# Fitting an antibody to a charged face of a transcriptional repressor

How do you bind a surface where opposite charges sit side by side? Our target, a transcriptional repressor from Actinomycetota, presents glutamates and arginines along its helices, flanked by a tyrosine-bearing loop and nearby strands. A charge that suits one residue may repel its neighbour, and burying either without a partner is costly.

Here is the target: MSLDLLEDRLREHGYRVTTQRRAVFDAVAGLGHGTHEEILRHAQTVDASLNLSTVYRNLEVLEEIGLVRHAHLGHGSPTYHLADHHRHLHLVCSKCKEVLEVSVDTANPLVDELKTSHGFAVDIDHFAIQGLCSKCQS

And here is our starting antibody Fv: VH: EVQLVESGGGLVQPGGSLKLSCAASGFTFSDHNINWVRQAPGKGLEWVARIKDKDDGSDTYYADSVKDRFTISRDDSKNTAYLQMNNLKTEDTAVYYCARLGDSGGSGFAYWGQGTLVTVSS VL: QTVVTQEPSLTVSPGGTVTLTCGSSTGAVTGANNPNWVQQKPGQAPRGLIGSISYRFSGTPARFSGSLLGGKAALTLSGVQPEDEAEYYCLLNVGALKVFGGGTKLTVL

Predicted structure:
Amino acid sequence: MSLDLLEDRLREHGYRVTTQRRAVFDAVAGLGHGTHEEILRHAQTVDASLNLSTVYRNLEVLEEIGLVRHAHLGHGSPTYHLADHHRHLHLVCSKCKEVLEVSVDTANPLVDELKTSHGFAVDIDHFAIQGLCSKCQS
Amino acid sequence: EVQLVESGGGLVQPGGSLKLSCAASGFTFSDHNINWVRQAPGKGLEWVARIKDKDDGSDTYYADSVKDRFTISRDDSKNTAYLQMNNLKTEDTAVYYCARLGDSGGSGFAYWGQGTLVTVSS
Amino acid sequence: QTVVTQEPSLTVSPGGTVTLTCGSSTGAVTGANNPNWVQQKPGQAPRGLIGSISYRFSGTPARFSGSLLGGKAALTLSGVQPEDEAEYYCLLNVGALKVFGGGTKLTVL
Repeated sequence: MSLDLLEDRLREHGYRVTTQRRAVFDAVAGLGHGTHEEILRHAQTVDASLNLSTVYRNLEVLEEIGLVRHAHLGHGSPTYHLADHHRHLHLVCSKCKEVLEVSVDTANPLVDELKTSHGFAVDIDHFAIQGLCSKCQS
Repeated sequence: EVQLVESGGGLVQPGGSLKLSCAASGFTFSDHNINWVRQAPGKGLEWVARIKDKDDGSDTYYADSVKDRFTISRDDSKNTAYLQMNNLKTEDTAVYYCARLGDSGGSGFAYWGQGTLVTVSS
Repeated sequence: QTVVTQEPSLTVSPGGTVTLTCGSSTGAVTGANNPNWVQQKPGQAPRGLIGSISYRFSGTPARFSGSLLGGKAALTLSGVQPEDEAEYYCLLNVGALKVFGGGTKLTVL
């Protein structure tokens, strides 16, 4: 049996372990990153009675205890991912909306130039690049 | 608009009691943890107590400095949290703030009241 | 007993950059500590700035950024303005309890 980080972290912080919290956490893990609605749809495969307000509330708990974090990927709603997920630069296809994750180090020359030339500090957690993926270019 | 309004502060002698209220509006009160934070004159912030939301059984947690003397409670039908302070000491003199965590877009004390002053003095 | 440590005071020129840090006596600061930052100006109630390491609350200027840096939580102000002169508190979760740092008095001169 593997160490259950979710149960240990919830109990350490005085939160109850519930099947709905498990379903929300597993949805984030399975999606890699997801909006509230994507997380809901994924978690409803386990518990069809889940609603969006339950997803919202459980994401607040998971973020408070350090298991998930949010990011903005340029489509207006935040997305959630596991907190131990390596930080990534997100490339969003404007046509098919597929998200590609690349190392945040890929952005270093741009981030450094904006800082040195314009005094601008890029918020890498809320930074995404819009474009076309290889599939949508043909 | 999220609002938190503290009341019930005042002057009390050592050994006395006082009950503070935190009236909340602009959100679903029963879905949120509520915290009390205090600040003694000229000093920093000190977390005092927390009461968990309804789904976590409204469980309570206290700083060691106030444990067994203070009791946090909530009445979800009145959108109000309370801090009952017993056996007050001069070191309990402070402005008492009610605070709530932010929404799921960011966990942290995003919302604060304006505070109520408690003075414990002979 | 966990102690949360911040620089007592820092000075920065207008337009400059400064980084405030927040360390824990029990080890490296991680997301499990849910570091968040609170600003307080003299005679005013505290104001939340940043939660969940790096999330700017509504109304927090973009010149404020939060991160983890070298085993500590960090608050970086880039392009500091005179109105940023204030006391800044870090708050860490330690299990079910919460612990404030001692605060950093930021002077802008």

No experiment stands behind these structures or outcomes; all are computed predictions. Binder residues carry HC or LC for heavy or light chain, and unlabelled residues are the target's. Numbering is sequential along each chain. Each trial modifies the baseline, the best design so far.

## Trial 1: HC Asp31Glu + HC Asp56Asn

With HC Asp31Glu + HC Asp56Asn, the binder is predicted to bind less avidly. In the baseline, HC Asp31 rests against Arg57, while HC Asp56 touches Tyr15, hydrogen-bonds to the Arg16 backbone and pairs with Arg21. Asparagine cannot keep that salt bridge, a plausible cost, but the variant has no reliable pose to inspect.

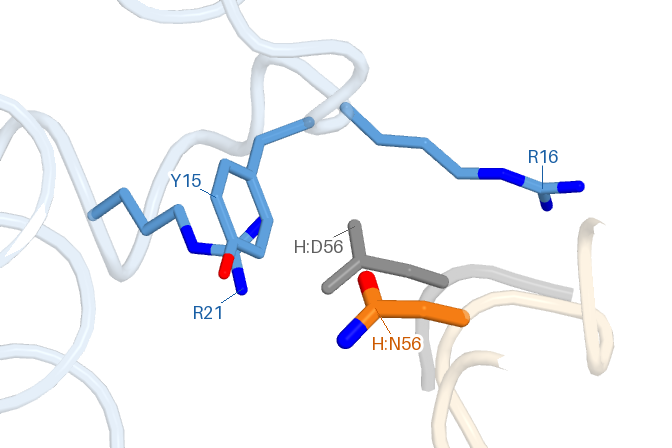
HC Asp56Asn is overlaid on the earlier pose near Tyr15, Arg16 and Arg21, with the old side chain gray, the new orange and the target blue. These views use one predicted model apiece and draw its polar contacts as dashes; some don't hold up in repeat predictions, and the text doesn't count them.

## Trial 2: HC Asp59Lys + HC Ser104Asp + LC Asn93Asp

Per the model, HC Asp59Lys + HC Ser104Asp + LC Asn93Asp probably impairs recognition. HC Asp59 pairs with Arg16, HC Ser104 hydrogen-bonds to His36 and Tyr80 beside Glu60, and LC Asn93 grazes Glu64. Each replacement could bring like charges together, though the new geometry is uncertain.

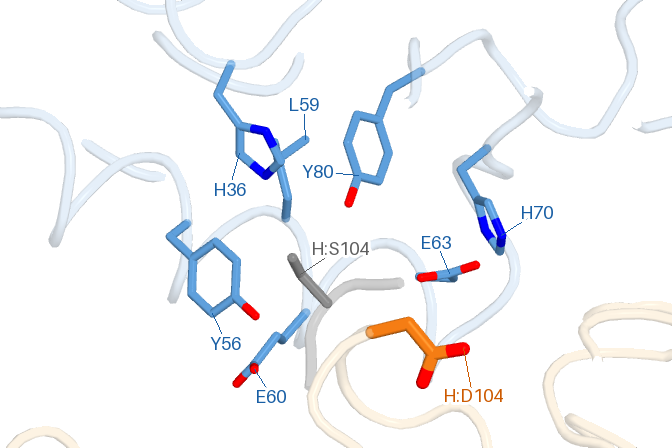
HC Ser104Asp is overlaid on the earlier pose near His36, Glu60 and Tyr80.

## Trial 3: HC Gly57Asp + LC Gly31Glu

For HC Gly57Asp + LC Gly31Glu, the computed verdict is an improved binder. Both glycines hardly reach the target. Now HC Asp57 forms a salt bridge with Arg16, and LC Glu31 lies against Gly66 and Ala83. Either added side chain could explain the gain, and we carry both forward.

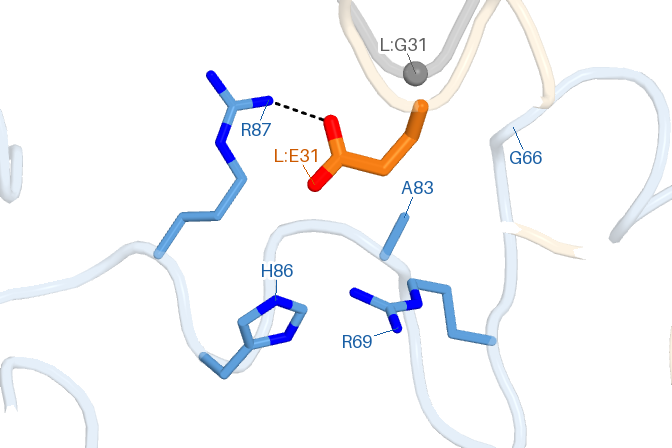
LC Gly31Glu is shown with Gly66, Arg69 and Ala83.

## Trial 4: LC Ala32Gly + LC Ile53Thr

Relative to the baseline, LC Ala32Gly + LC Ile53Thr is predicted to bind worse. Glycine keeps the backbone hydrogen bond to His13 but gives up contact with Arg9, and threonine only brushes Arg69 where isoleucine fits against it. The lost packing apparently outweighs a new salt bridge from LC Glu31 to Arg69.

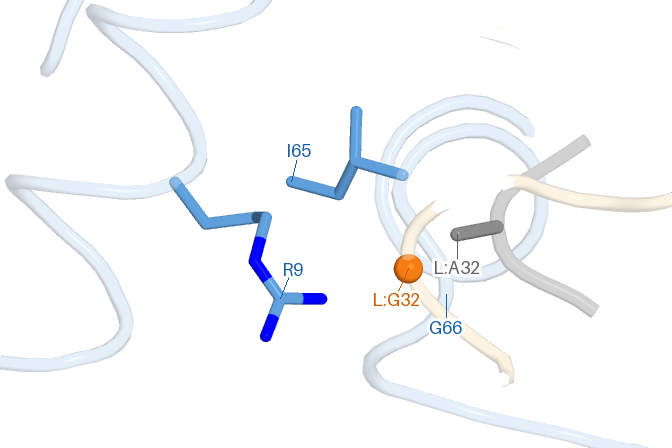
LC Ala32Gly is shown with Arg9, Ile65 and Gly66.

## Trial 5: HC Gly105Pro + LC Glu31Ile + LC Asn34Tyr

Here's my read on HC Gly105Pro + LC Glu31Ile + LC Asn34Tyr: probably a large loss in predicted affinity. The baseline's HC Gly105 backbone bonds to His70, LC Glu31 meets Gly66, and LC Asn34 meets Glu64. Proline restricts the backbone and tyrosine needs room, but without a dependable pose these remain suspicions.

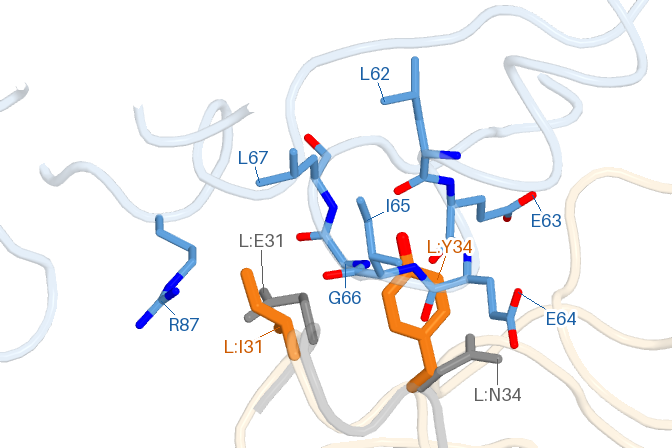
LC Glu31Ile + LC Asn34Tyr is overlaid on the earlier pose near Glu64 and Gly66.

## Trial 6: LC Ala32Leu + LC Asn93Val

With LC Ala32Leu + LC Asn93Val, the binder is expected to bind far less avidly. LC Ala32 sits against Arg9, where leucine may be too bulky. LC Asn93 hydrogen-bonds to the Glu64 backbone, which valine's side chain cannot do. No trustworthy pose emerges to test either idea.

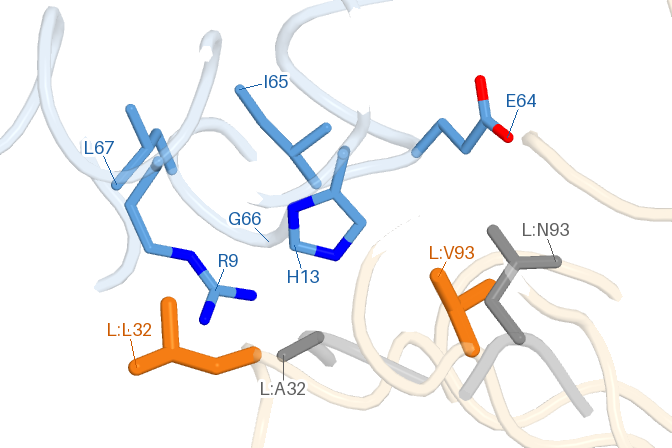
LC Ala32Leu + LC Asn93Val is shown with Arg9, His13 and Glu64.

## Trial 7: HC Asp56Thr + HC Ser104Asn + LC Ala32Val

Per the model, HC Asp56Thr + HC Ser104Asn + LC Ala32Val probably impairs recognition severely. HC Ser104 makes only glancing contact in this baseline, so I suspect the lost charge opposite Arg21 or the added branching beside Arg9. The variant cannot be placed with confidence.

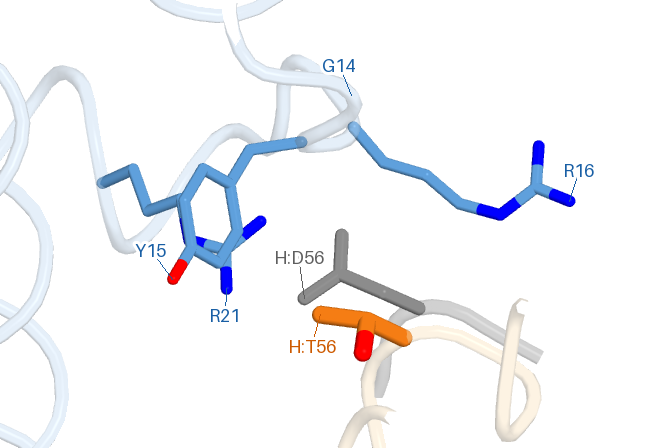
HC Asp56Thr is overlaid on the earlier pose near Tyr15, Arg16 and Arg21.

## Trial 8: HC Leu101Phe + LC Asn93Thr

For HC Leu101Phe + LC Asn93Thr, the computed verdict is a greatly improved binder. Phenylalanine, like leucine, lies against Glu64, perhaps offering a broader face to its carbon chain. Threonine gives up the bond to the Glu64 backbone, and LC Ser54 loses its bond to Arg69.

Meanwhile, HC Arg50 gains a hydrogen bond to Tyr15, and the backbones of HC Asp103 and HC Ser104 engage Glu60. This suggests that the third HC binding loop, CDR-H3, seats better. We cannot divide the credit, and both substitutions stay.

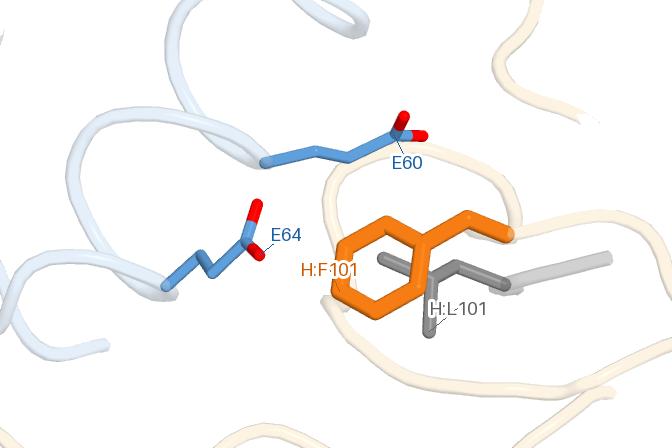
HC Leu101Phe is shown with Glu60 and Glu64.

## Trial 9: HC Lys52Leu + HC Asp55Val + LC Pro35Ala

Relative to the baseline, HC Lys52Leu + HC Asp55Val + LC Pro35Ala is predicted to bind better. Leucine stays against Tyr15 but drops lysine's bonds to the His13 and Gly14 backbones. Valine surrenders a salt bridge to Arg57, and LC position 35 makes no steady contact either way. These contacts do not explain the gain, though leucine may be cheaper to bury than lysine. All three substitutions join the baseline.

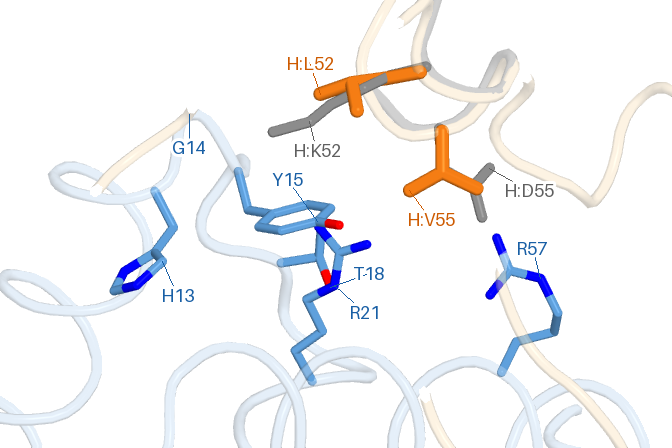
HC Lys52Leu + HC Asp55Val is shown with Tyr15, Arg21 and Arg57.

## Trial 10: HC Asp31Ala + HC Asp103Phe + LC Ser52Asp

My read on HC Asp31Ala + HC Asp103Phe + LC Ser52Asp: probably no real difference in predicted affinity. Alanine meets Arg57 through its backbone, while phenylalanine loses the backbone bond to Glu60. LC Asp52 gains a salt bridge to Arg69 but puts negative charge beside Glu63, serine's former partner. Gains and losses seem to cancel, and the baseline stands.

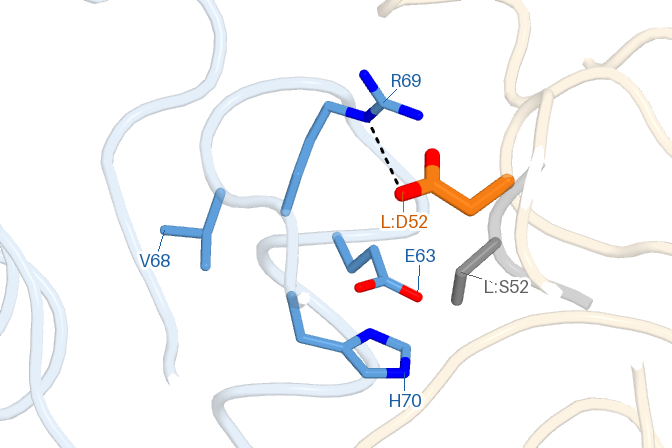
LC Ser52Asp is shown with Glu63 and Arg69.

## Trial 11: LC Ala32Leu + LC Lys98Thr

With LC Ala32Leu + LC Lys98Thr, the modelled binder may well bind far less avidly. Leucine adds packing against Arg9, Gly66 and His85, yet Glu64 loses its salt bridges to both LC Lys98 and HC Arg50. Leaving a covered carboxylate uncompensated is a likely cost, although leucine may contribute too.

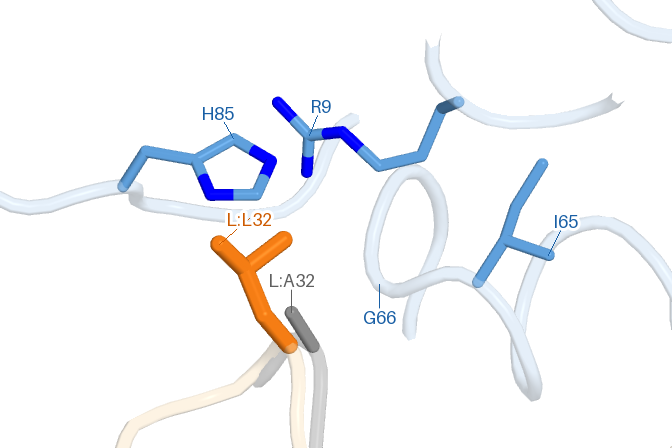
LC Ala32Leu is shown with Arg9, Gly66 and His85.

## Trial 12: HC Asp57Gly + LC Thr93Gly

Per the model, HC Asp57Gly + LC Thr93Gly probably leaves recognition intact. The salt bridge to Arg16 disappears, along with threonine's faint contacts with His13 and Glu64. Neither side chain appears essential in this setting, but we keep the baseline.

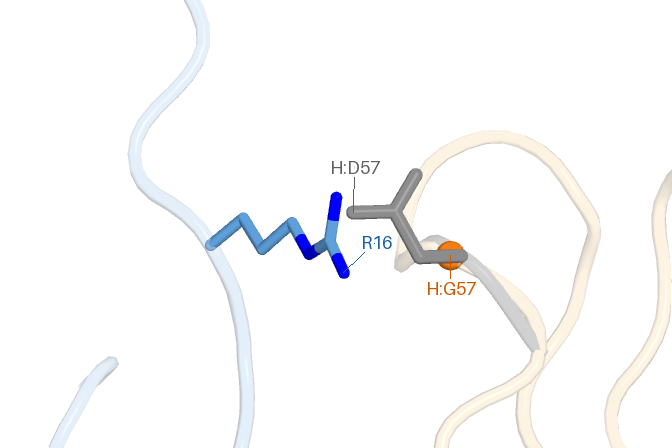
HC Asp57Gly is shown with Arg16.

## Trial 13: HC Asp53Gly + HC Gly102Glu

For HC Asp53Gly + HC Gly102Glu, the computed verdict is an impaired binder. Removing HC Asp53 breaks a salt bridge with Arg57. The new glutamate, like the glycine, only skims Glu60, but backbone bonds from HC Asp103 to Glu60 and HC Gly105 to Tyr80 vanish. Either the lost pairing or a disturbed loop could be responsible.

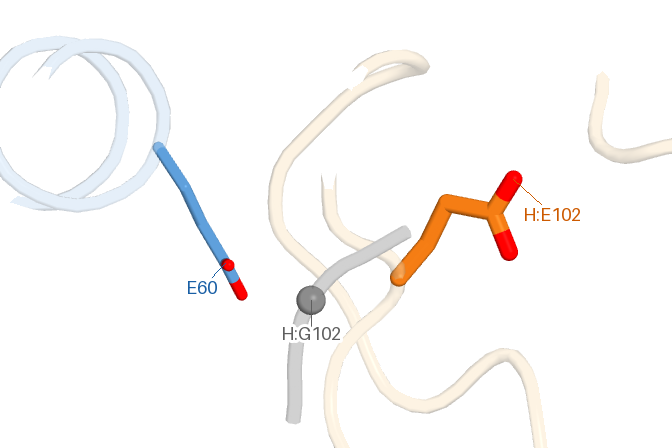
HC Gly102Glu is shown with Glu60.

## Trial 14: HC Asn33Trp + HC Gly102Arg

Relative to the baseline, HC Asn33Trp + HC Gly102Arg is predicted to bind far worse. Arginine near Glu60 sounds attractive, but the loop may need glycine's flexibility. Tryptophan also replaces a compact hydrogen-bond partner of Tyr15. With no convincing pose, the cause stays open.

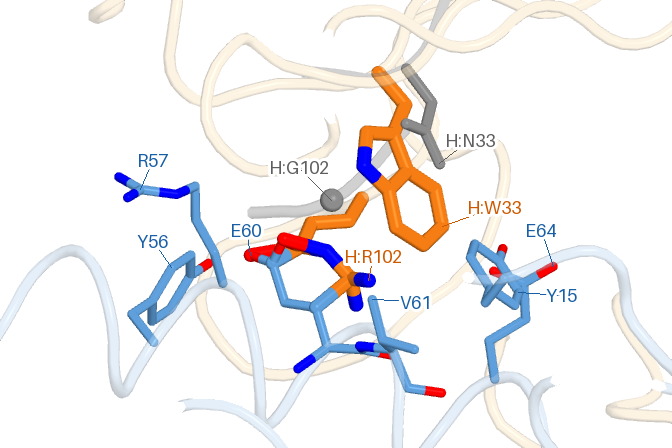
HC Asn33Trp + HC Gly102Arg is shown with Tyr15, Arg57 and Glu60.

## Trial 15: HC Asp103Phe + HC Ser107Gly

Here's my read on HC Asp103Phe + HC Ser107Gly: probably a loss in computed affinity. HC Ser107 nestles against Glu60 and Glu64 and bonds to the latter's backbone, whereas glycine merely grazes Glu63. The backbone bonds from HC positions 103 to 105 to Glu60 also go. New contacts, including HC His32 with Glu60, apparently fail to compensate.

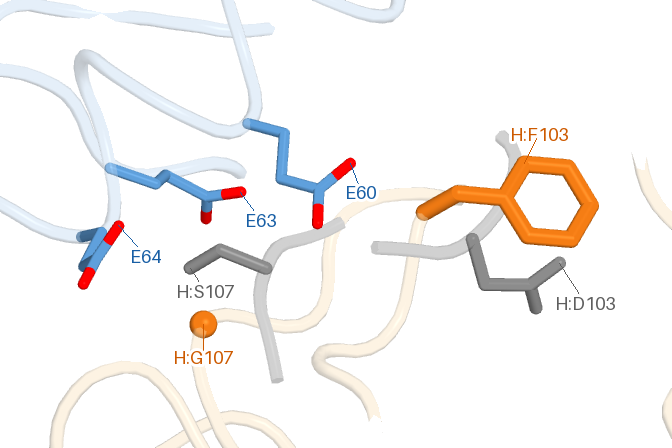
HC Asp103Phe + HC Ser107Gly is shown with Glu60, Glu63 and Glu64.

## Trial 16: HC Asp103Arg + HC Gly105Trp

With HC Asp103Arg + HC Gly105Trp, the binder is predicted to bind less avidly. Arginine scarcely reaches Glu60 and forms no salt bridge. Tryptophan lies against Tyr56, Pro78 and Tyr80, but the original backbone bonds to Glu60 and Tyr80 are gone, as is the pairing of LC Glu31 with Arg69. The added packing seems a poor exchange.

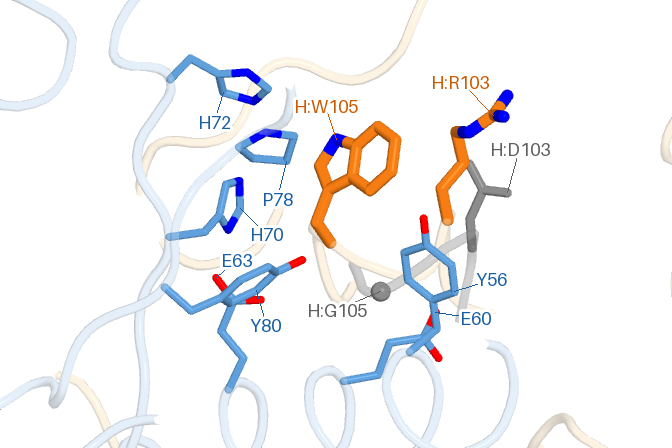
HC Asp103Arg + HC Gly105Trp is shown with Tyr56, Glu60, Pro78 and Tyr80.

## What this target wants

The best design comes from trial 9, with a confidently modelled interface and far better predicted binding than the start. It carries HC Lys52Leu + HC Asp55Val + HC Gly57Asp + HC Leu101Phe + LC Gly31Glu + LC Pro35Ala + LC Asn93Thr.

Here is its sequence: VH: EVQLVESGGGLVQPGGSLKLSCAASGFTFSDHNINWVRQAPGKGLEWVARILDKVDDSDTYYADSVKDRFTISRDDSKNTAYLQMNNLKTEDTAVYYCARFGDSGGSGFAYWGQGTLVTVSS VL: QTVVTQEPSLTVSPGGTVTLTCGSSTGAVTEANNANWVQQKPGQAPRGLIGSISYRFSGTPARFSGSLLGGKAALTLSGVQPEDEAEYYCLLTVGALKVFGGGTKLTVL

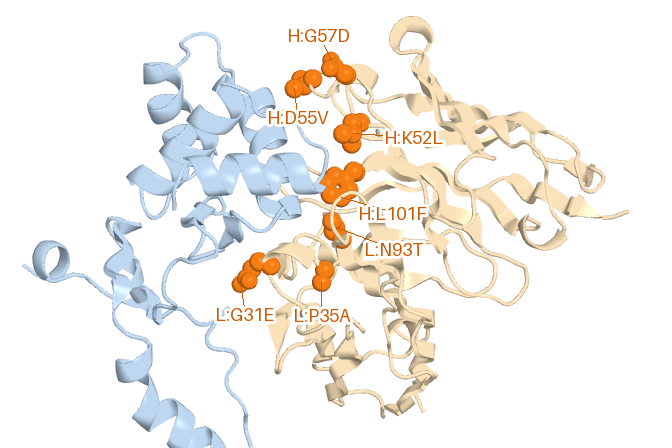
The final complex shows the target in pale blue and the binder in pale orange, with side chains that differ from the start as orange spheres.

Because substitutions come in groups, lessons about single positions are inferences. The predictions favor surrounding Glu64 with positive partners, HC Arg50 and LC Lys98, and an aromatic face at HC position 101. They favor acids opposite the arginines: HC Asp53 for Arg57, HC Asp56 for Arg21 and LC Glu31 for Arg69. The salt bridge to Arg16 looks dispensable. Tyr15 is served by hydrophobic HC Leu52 and compact, polar HC Asn33.

Around Glu60, the predictions favor backbone hydrogen bonds from CDR-H3, with small residues at HC positions 102, 105 and 107. They also favor keeping alanine at LC position 32. They disfavor stripping Glu64 of its partners, neutralizing HC Asp56, and adding bulk where a small residue lets the backbone reach the target.